Client: The target is Protein EXORDIUM-like 6, from rosids.

Target sequence: MKLKEAASVLKKKKKNKKKKKKKKNKKKKKKKKKKKKKLLEHQPPDWEATAMASLSIRLLALSLSVTALFTYSSGHGHTYDPYNDKARMIHHGGPMLNGTVKLAIMWYGNCGKEIKNTMRNFIKSLTVPGKAKLQPQVTCWWKVVESYQSMIPDAKPGKSPKIKVKVVKQSGEKTYKYGKVLTLQGHIPELIEHVTKGDTELLPVIVAARDVSIQGICNGKCADHLLTEDPHPRPYIIVGNPETECPGECGWPFFPADTGPKGPVLKPPSGNMAADAMVVAFAGALVDAITNPMNDALYHSNKAKELGPATVCKGIFGRGAAPGNPGEVLTDPKTGGNFNAYGNKNKKFLLPAIWNPKTKSCWTV

Starting minibinder sequence: SRILQTLKDELEELKEFQKLFKERLEVLQQPEIKEALQAKYGLEVDDPEESLKKIERYIKRQEKAIKRFQ

Modelled complex:
Amino acid sequence: MKLKEAASVLKKKKKNKKKKKKKKNKKKKKKKKKKKKKLLEHQPPDWEATAMASLSIRLLALSLSVTALFTYSSGHGHTYDPYNDKARMIHHGGPMLNGTVKLAIMWYGNCGKEIKNTMRNFIKSLTVPGKAKLQPQVTCWWKVVESYQSMIPDAKPGKSPKIKVKVVKQSGEKTYKYGKVLTLQGHIPELIEHVTKGDTELLPVIVAARDVSIQGICNGKCADHLLTEDPHPRPYIIVGNPETECPGECGWPFFPADTGPKGPVLKPPSGNMAADAMVVAFAGALVDAITNPMNDALYHSNKAKELGPATVCKGIFGRGAAPGNPGEVLTDPKTGGNFNAYGNKNKKFLLPAIWNPKTKSCWTV
Amino acid sequence: SRILQTLKDELEELKEFQKLFKERLEVLQQPEIKEALQAKYGLEVDDPEESLKKIERYIKRQEKAIKRFQ
């Protein structure tokens, strides 16, 4: 093959690549313009193409902890409003947990008796109700979580299977072996191994003491469900402690919010702000972990895998909830504590709203 | 160490978002970017003053965590 012939072929290949890229970019720009026209609010600036290229590279570099990589190209786009919108929850084919969910709890640092007892009482209350005359019950809230099993492909019609949550292992790490800042890749896998002893049937729960920071907590999240990395990902839960770190984000609604509209501040039903706020955060993370343990089961149709049936209802606790307002809840006449459910030994809890399959909207007990 | 570098990388991410909210808010109006910021950080692009308050608090918390790590 002569050099002139090879150069001509290369020129044609480069020209065809440029044409294909141009058509692809034109189609993408048309789709983005149609979405903006539907909103009818702002025109994109001429400098957007340069900023988009830079922003896309930065978002890709920053997205090691965010599942919204370039998958945004297939998303439905906009910010979901839990107070006014219906959410389309879809089963994406992955597994959901059922039967007996066995928890292994790592209490990292000096968590204290009140936090441990309040969280264990909440877990017990998922299967053990208070007195029957007391309504609403934590078990009623949990029945909605059990009803999500009907959304599994090929689910049998009829009653939803029971989901029992049991604490089968607990460990404390009171020596602060890994210091007071835990990272998801460096420290959390060691703590999981310590509390589970290699038993992959257990769902690990890492709970921070008041002086412990967990990577990813207090940056928009108060608890989370996550996967370990390769080669065999396993689900786990992390729970931050808002007593001293980010109480204005993660202590709310029992602490004044740092940001957003001002609204009522609730009194903790146990008397302990951190304990009750940690129950709220853990309850939400548990629901999302059970329904989406491998990040490929039940979540919002916009493909934001963090938007499970509890996360889509963040900030709602009662009827009439709005930004900065948790909604209408009950008041304990003896203590003034604010709650919305009774549980084991008639203890009172505040539970977050969860997505209701029948109404497609956030539901409170 | 690798652990410390992870915490510093997250700090740089937060500072980059702070810069974008201050200087290039129009770029953040893309629907897909709004969704990612809300899902990851609870940031509302349509309320940039509120989002900037959140980002500043997130930066301060991350800086404190880095100092405590030693």

Consultant: Nothing here is measured in a lab; every structure and effect is a computed prediction.

Client: True or false: the binder change I3→E strengthens binding to the target.

Consultant: True, predicted binding improves greatly. In the binder's first helix, I3 rests against target T183 and H187. Glutamate keeps both and also reaches G186, while the pose shifts and binder A39 meets target L307. A polar side chain probably suits this threonine and histidine patch better than a greasy one. This design becomes the reference, the one that further changes build on.

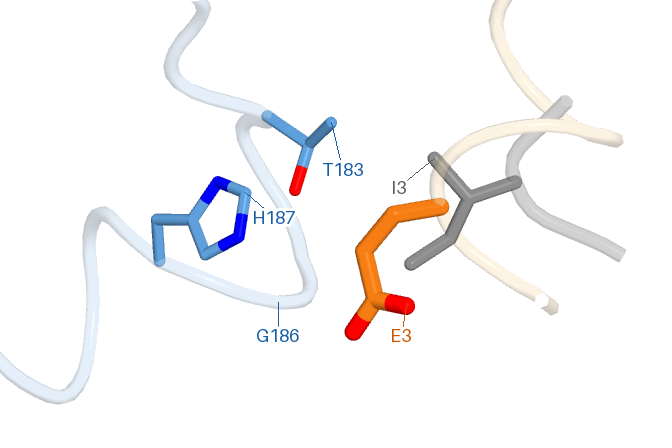
I3→E beside target T183, G186 and H187, with the old side chain gray, the new one orange and target residues blue. Here and below, any dashes link polar atoms that lie close in one sampled model; some don't hold up in repeat predictions, and the text doesn't count them.

Client: What does K40→R do to affinity?

Consultant: It leaves predicted affinity about the same. The pose shifts, but either side chain at this spot in helix 3 only grazes target N219, G220, K221 and E306. Exchanging one long, positive residue for another seems to matter little here. The reference keeps K40.

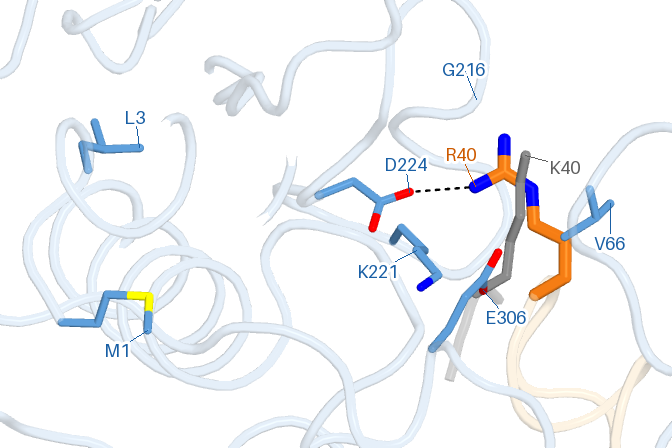
K40→R, with target residues including G216, K221, D224 and E306.

Client: Is K54→E harmful or helpful?

Consultant: Very harmful, according to the prediction. K54, in helix 4, lies against target T259, and with glutamate the binder has no reliable placement. A negative charge may be unwelcome so near target D258 and the binder's own E50, though that is an inference. K54 stays.

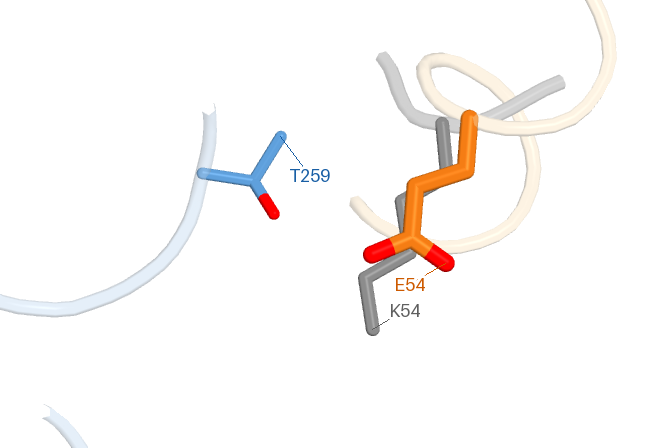
K54→E beside target T259, with the variant overlaid on the reference pose.

Client: Does E16→I together with K40→Y impair binding?

Consultant: Yes, modelled binding is impaired. E16, in helix 1, has no steady partner, whereas I16 touches target A51, and Y40 settles against target E306. In the shifted pose, binder F17 gains target L55, and binder K19 and L20 gain target W47. However, binder A39 leaves target L307, binder Y58 leaves target G220, and binder Q62 loses its hydrogen bond to target N219. The new hydrophobic contacts apparently fail to repay those losses. The pair cannot show which change is responsible, and neither is kept.

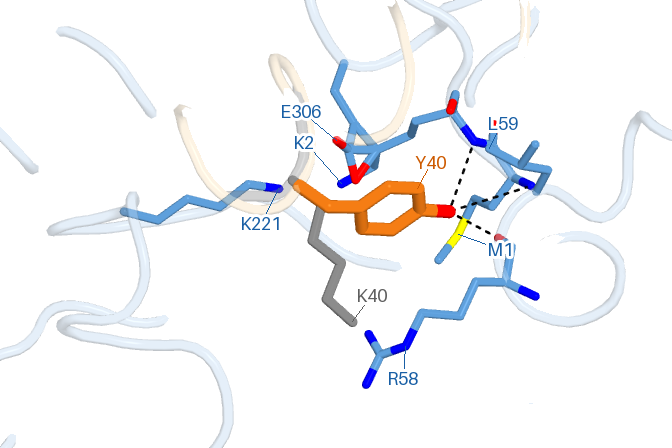
K40→Y, with the old binder overlaid on the new pose and target residues including R58, L59, K221 and E306.

Client: True or false: compared with the reference, Y41→M changes binding very little.

Consultant: False; predicted binding deteriorates sharply. Y41, in helix 3, sits against target N219. With methionine the binder adopts a different pose, where M41 merely brushes target T67 and K303. The flat aromatic ring may supply a seat on the N219 loop that a flexible chain cannot. Y41 stays.

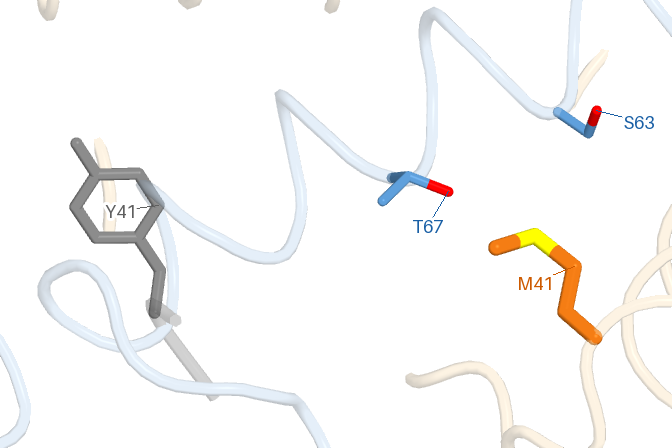
Y41→M near target S63 and T67, with the old binder overlaid on the new pose.

Client: Y58→G: good idea or bad idea for binding?

Consultant: Bad idea; computed binding drops steeply. Y58, in helix 4, covers target N219 and G220, and the glycine design finds no convincing pose. Glycine removes the ring and also tends to loosen helices, so either effect could contribute. The reference keeps Y58.

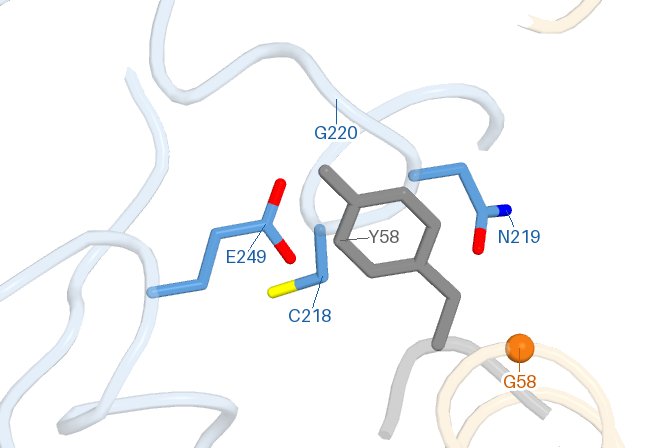
Y58→G with target C218, N219, G220 and E249.

Client: True or false: Q30→D plus K54→R strengthens binding.

Consultant: False; binding is predicted to get much weaker. In the reference, binder loop residue Q30 skims target T67, A68 and T71, while binder K54 meets target T259. The new design cannot be placed with confidence. Keeping a positive charge at 54 is not enough to protect this pair, but the fault could lie with either change. Both are dropped.

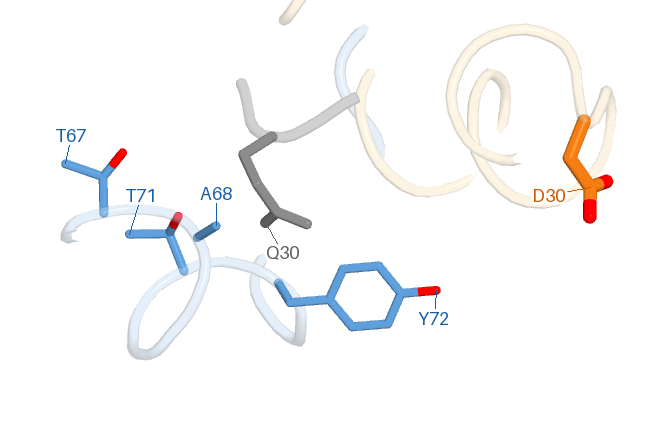
Q30→D overlaid on the reference pose, with target T67, A68, T71 and Y72.

Client: What happens to affinity with R68→T?

Consultant: Expected affinity falls a long way. R68, near the end of helix 4, forms hydrogen bonds with target S213 and the backbone of D211. With threonine, no dependable pose emerges. Its short, branched side chain probably cannot span that gap. R68 remains in the reference.

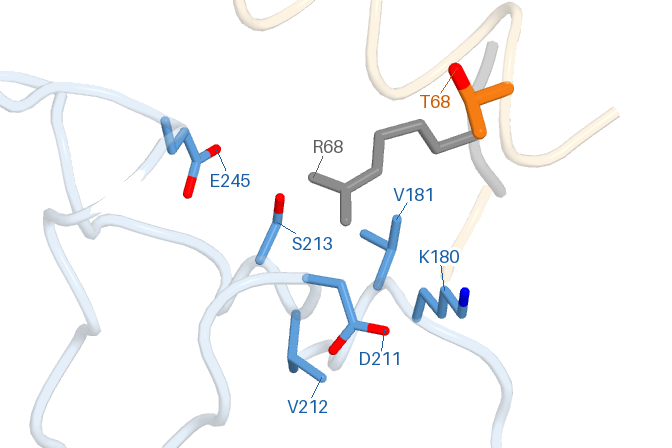
R68→T overlaid on the reference pose, with target residues including K180, V181, D211 and S213.

Client: Is K40→Y on its own harmful or helpful?

Consultant: Strongly harmful, the prediction says. Where lysine makes only glancing contact, tyrosine presses on target A304 and E306. The pose shifts, and hydrogen bonds disappear between binder D46 and target T79, binder R57 and the target D258 backbone, and binder Q62 and target N219. Fitting the ring in seems to pull the binder off other contacts. The milder loss alongside E16→I suggests that isoleucine partly offsets the damage. K40 stays.

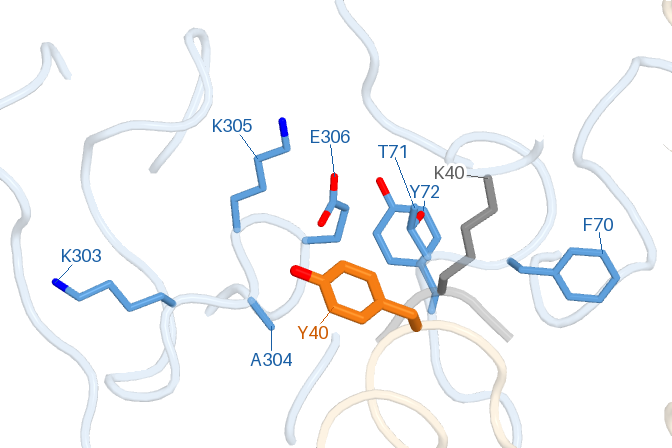
K40→Y, with target residues including K303, A304, K305 and E306.

Client: Does E3→Q impair binding to the target?

Consultant: No; predicted binding is left essentially intact. Glutamine keeps target T183 but gives up G186 and H187 as the pose shifts. So neither the negative charge nor those extra contacts look essential, and the advantage over isoleucine may come from a polar, flexible side chain. The reference keeps E3.

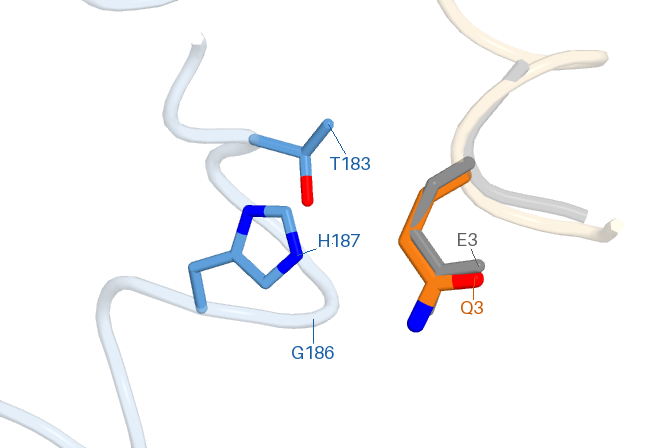
E3→Q beside target T183, G186 and H187.

Client: True or false: L7→V makes very little difference to binding.

Consultant: False; modelled binding deteriorates badly. L7, in helix 1, nestles against target V181 and T183, while the shorter valine holds no steady contact. The binder shifts, bringing its F17, A36 and K40 onto target L64. Its A39 loses target L307, and its D46 and R57 lose their hydrogen bonds to target T79 and D258. Hydrophobic character alone seems insufficient without leucine's reach, and L7 stays.

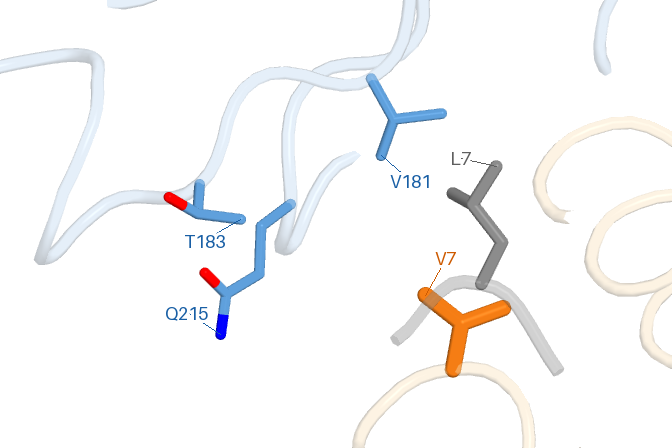
L7→V with target V181, T183 and Q215.

Client: E35→D with R68→K: good idea or bad idea?

Consultant: Good idea; predicted affinity rises. In a shifted pose, K68 preserves arginine's hydrogen bonds to target S213 and the D211 backbone, and also lies along target K180 and V181. In helix 3, E35 grazes target N302, K303 and A304, and D35 grazes just N302 and A304. Lysine's added packing is a plausible explanation, but neither change appears alone, so neither can claim the credit. Both enter the reference.

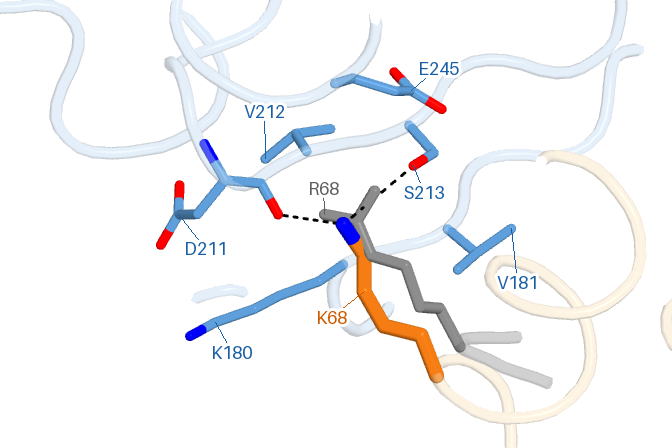
R68→K with target K180, V181, D211, V212, S213 and E245.

Client: True or false: E44→D strengthens binding.

Consultant: True, computed binding improves. E44, in a binder loop, hardly meets target T79, whereas D44 sits against it and forms a hydrogen bond. As the pose shifts, binder Q38 also reaches T79 and binder D46 bonds to its backbone, although binder A39 loses target L307. The shorter acid may let the loop fit more closely around T79. D44 is carried forward.

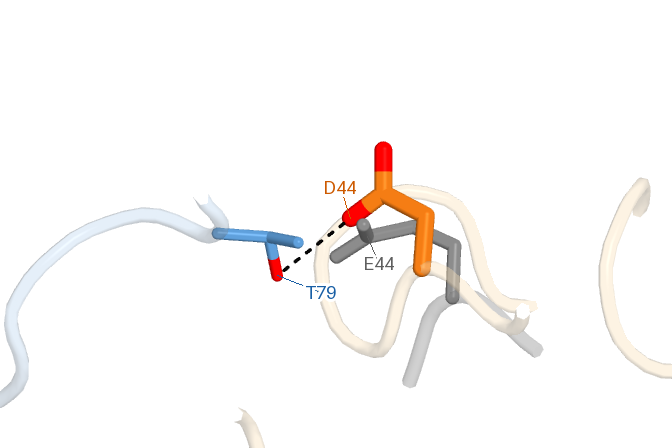
E44→D beside target T79.

Client: What do E32→K and Y58→K together do to affinity?

Consultant: They reduce predicted affinity severely. E32, in helix 3, has no stable target contact, while Y58 lies over target N219 and G220 and hydrogen-bonds to the G220 backbone. The new design has no trustworthy pose. Losing the ring is the likelier cause, given the glycine result at 58, but the charge reversal at 32 could contribute. Neither is kept.

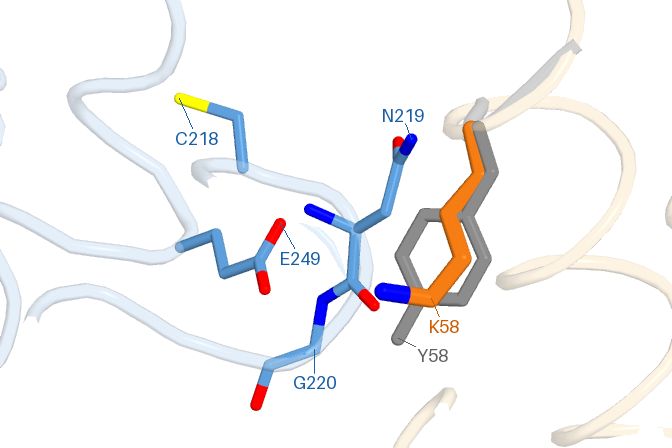
Y58→K overlaid on the reference pose, with target C218, N219, G220 and E249.

Client: Which design comes out best overall?

Consultant: The one carrying I3→E, E35→D, E44→D and R68→K. It is predicted to bind far better than the start, with a confidently modelled interface.

Final sequence: SRELQTLKDELEELKEFQKLFKERLEVLQQPEIKDALQAKYGLDVDDPEESLKKIERYIKRQEKAIKKFQ

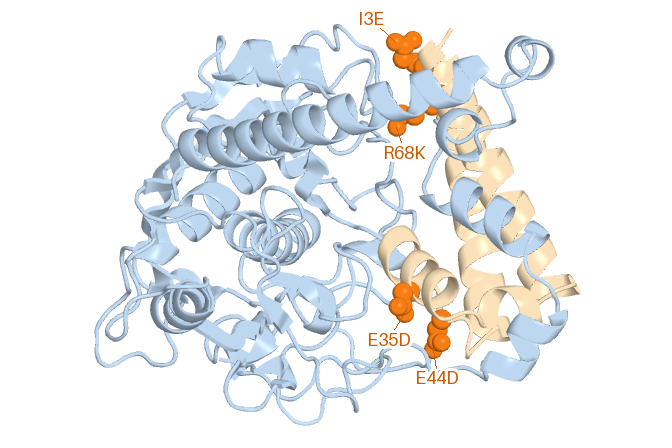
The final complex, with the target pale blue, the binder pale orange and side chains that differ from the start as orange spheres.

Client: What does this target want from a binder?

Consultant: The predictions favor a binder that fits several target loops at once. In helix 1, that means a polar E or Q at 3 against target T183, and leucine at 7 to reach target V181. They favor tyrosines at binder 41 and 58 around target N219, lysine at 54 against target T259, and the short acid at 44 for target T79. Position 68 appears to need a long hydrogen-bond donor for target D211 and S213, with lysine, paired with binder D35, doing best.

The final model also has salt bridges from binder R57 to target D258, binder R61 to target E249 and D258, and binder D35 to target K303. Binder E10, E50 and Q62 form hydrogen bonds with target Q215, T259 and N219, respectively. No design isolates what these contacts are worth.

The predictions argue against short, branched residues at binder 7 or 68, removing either tyrosine ring, an acid at 54, and tyrosine at 40. They also favor judging the interface as a whole, since new packing in one place can come at the cost of hydrogen bonds elsewhere.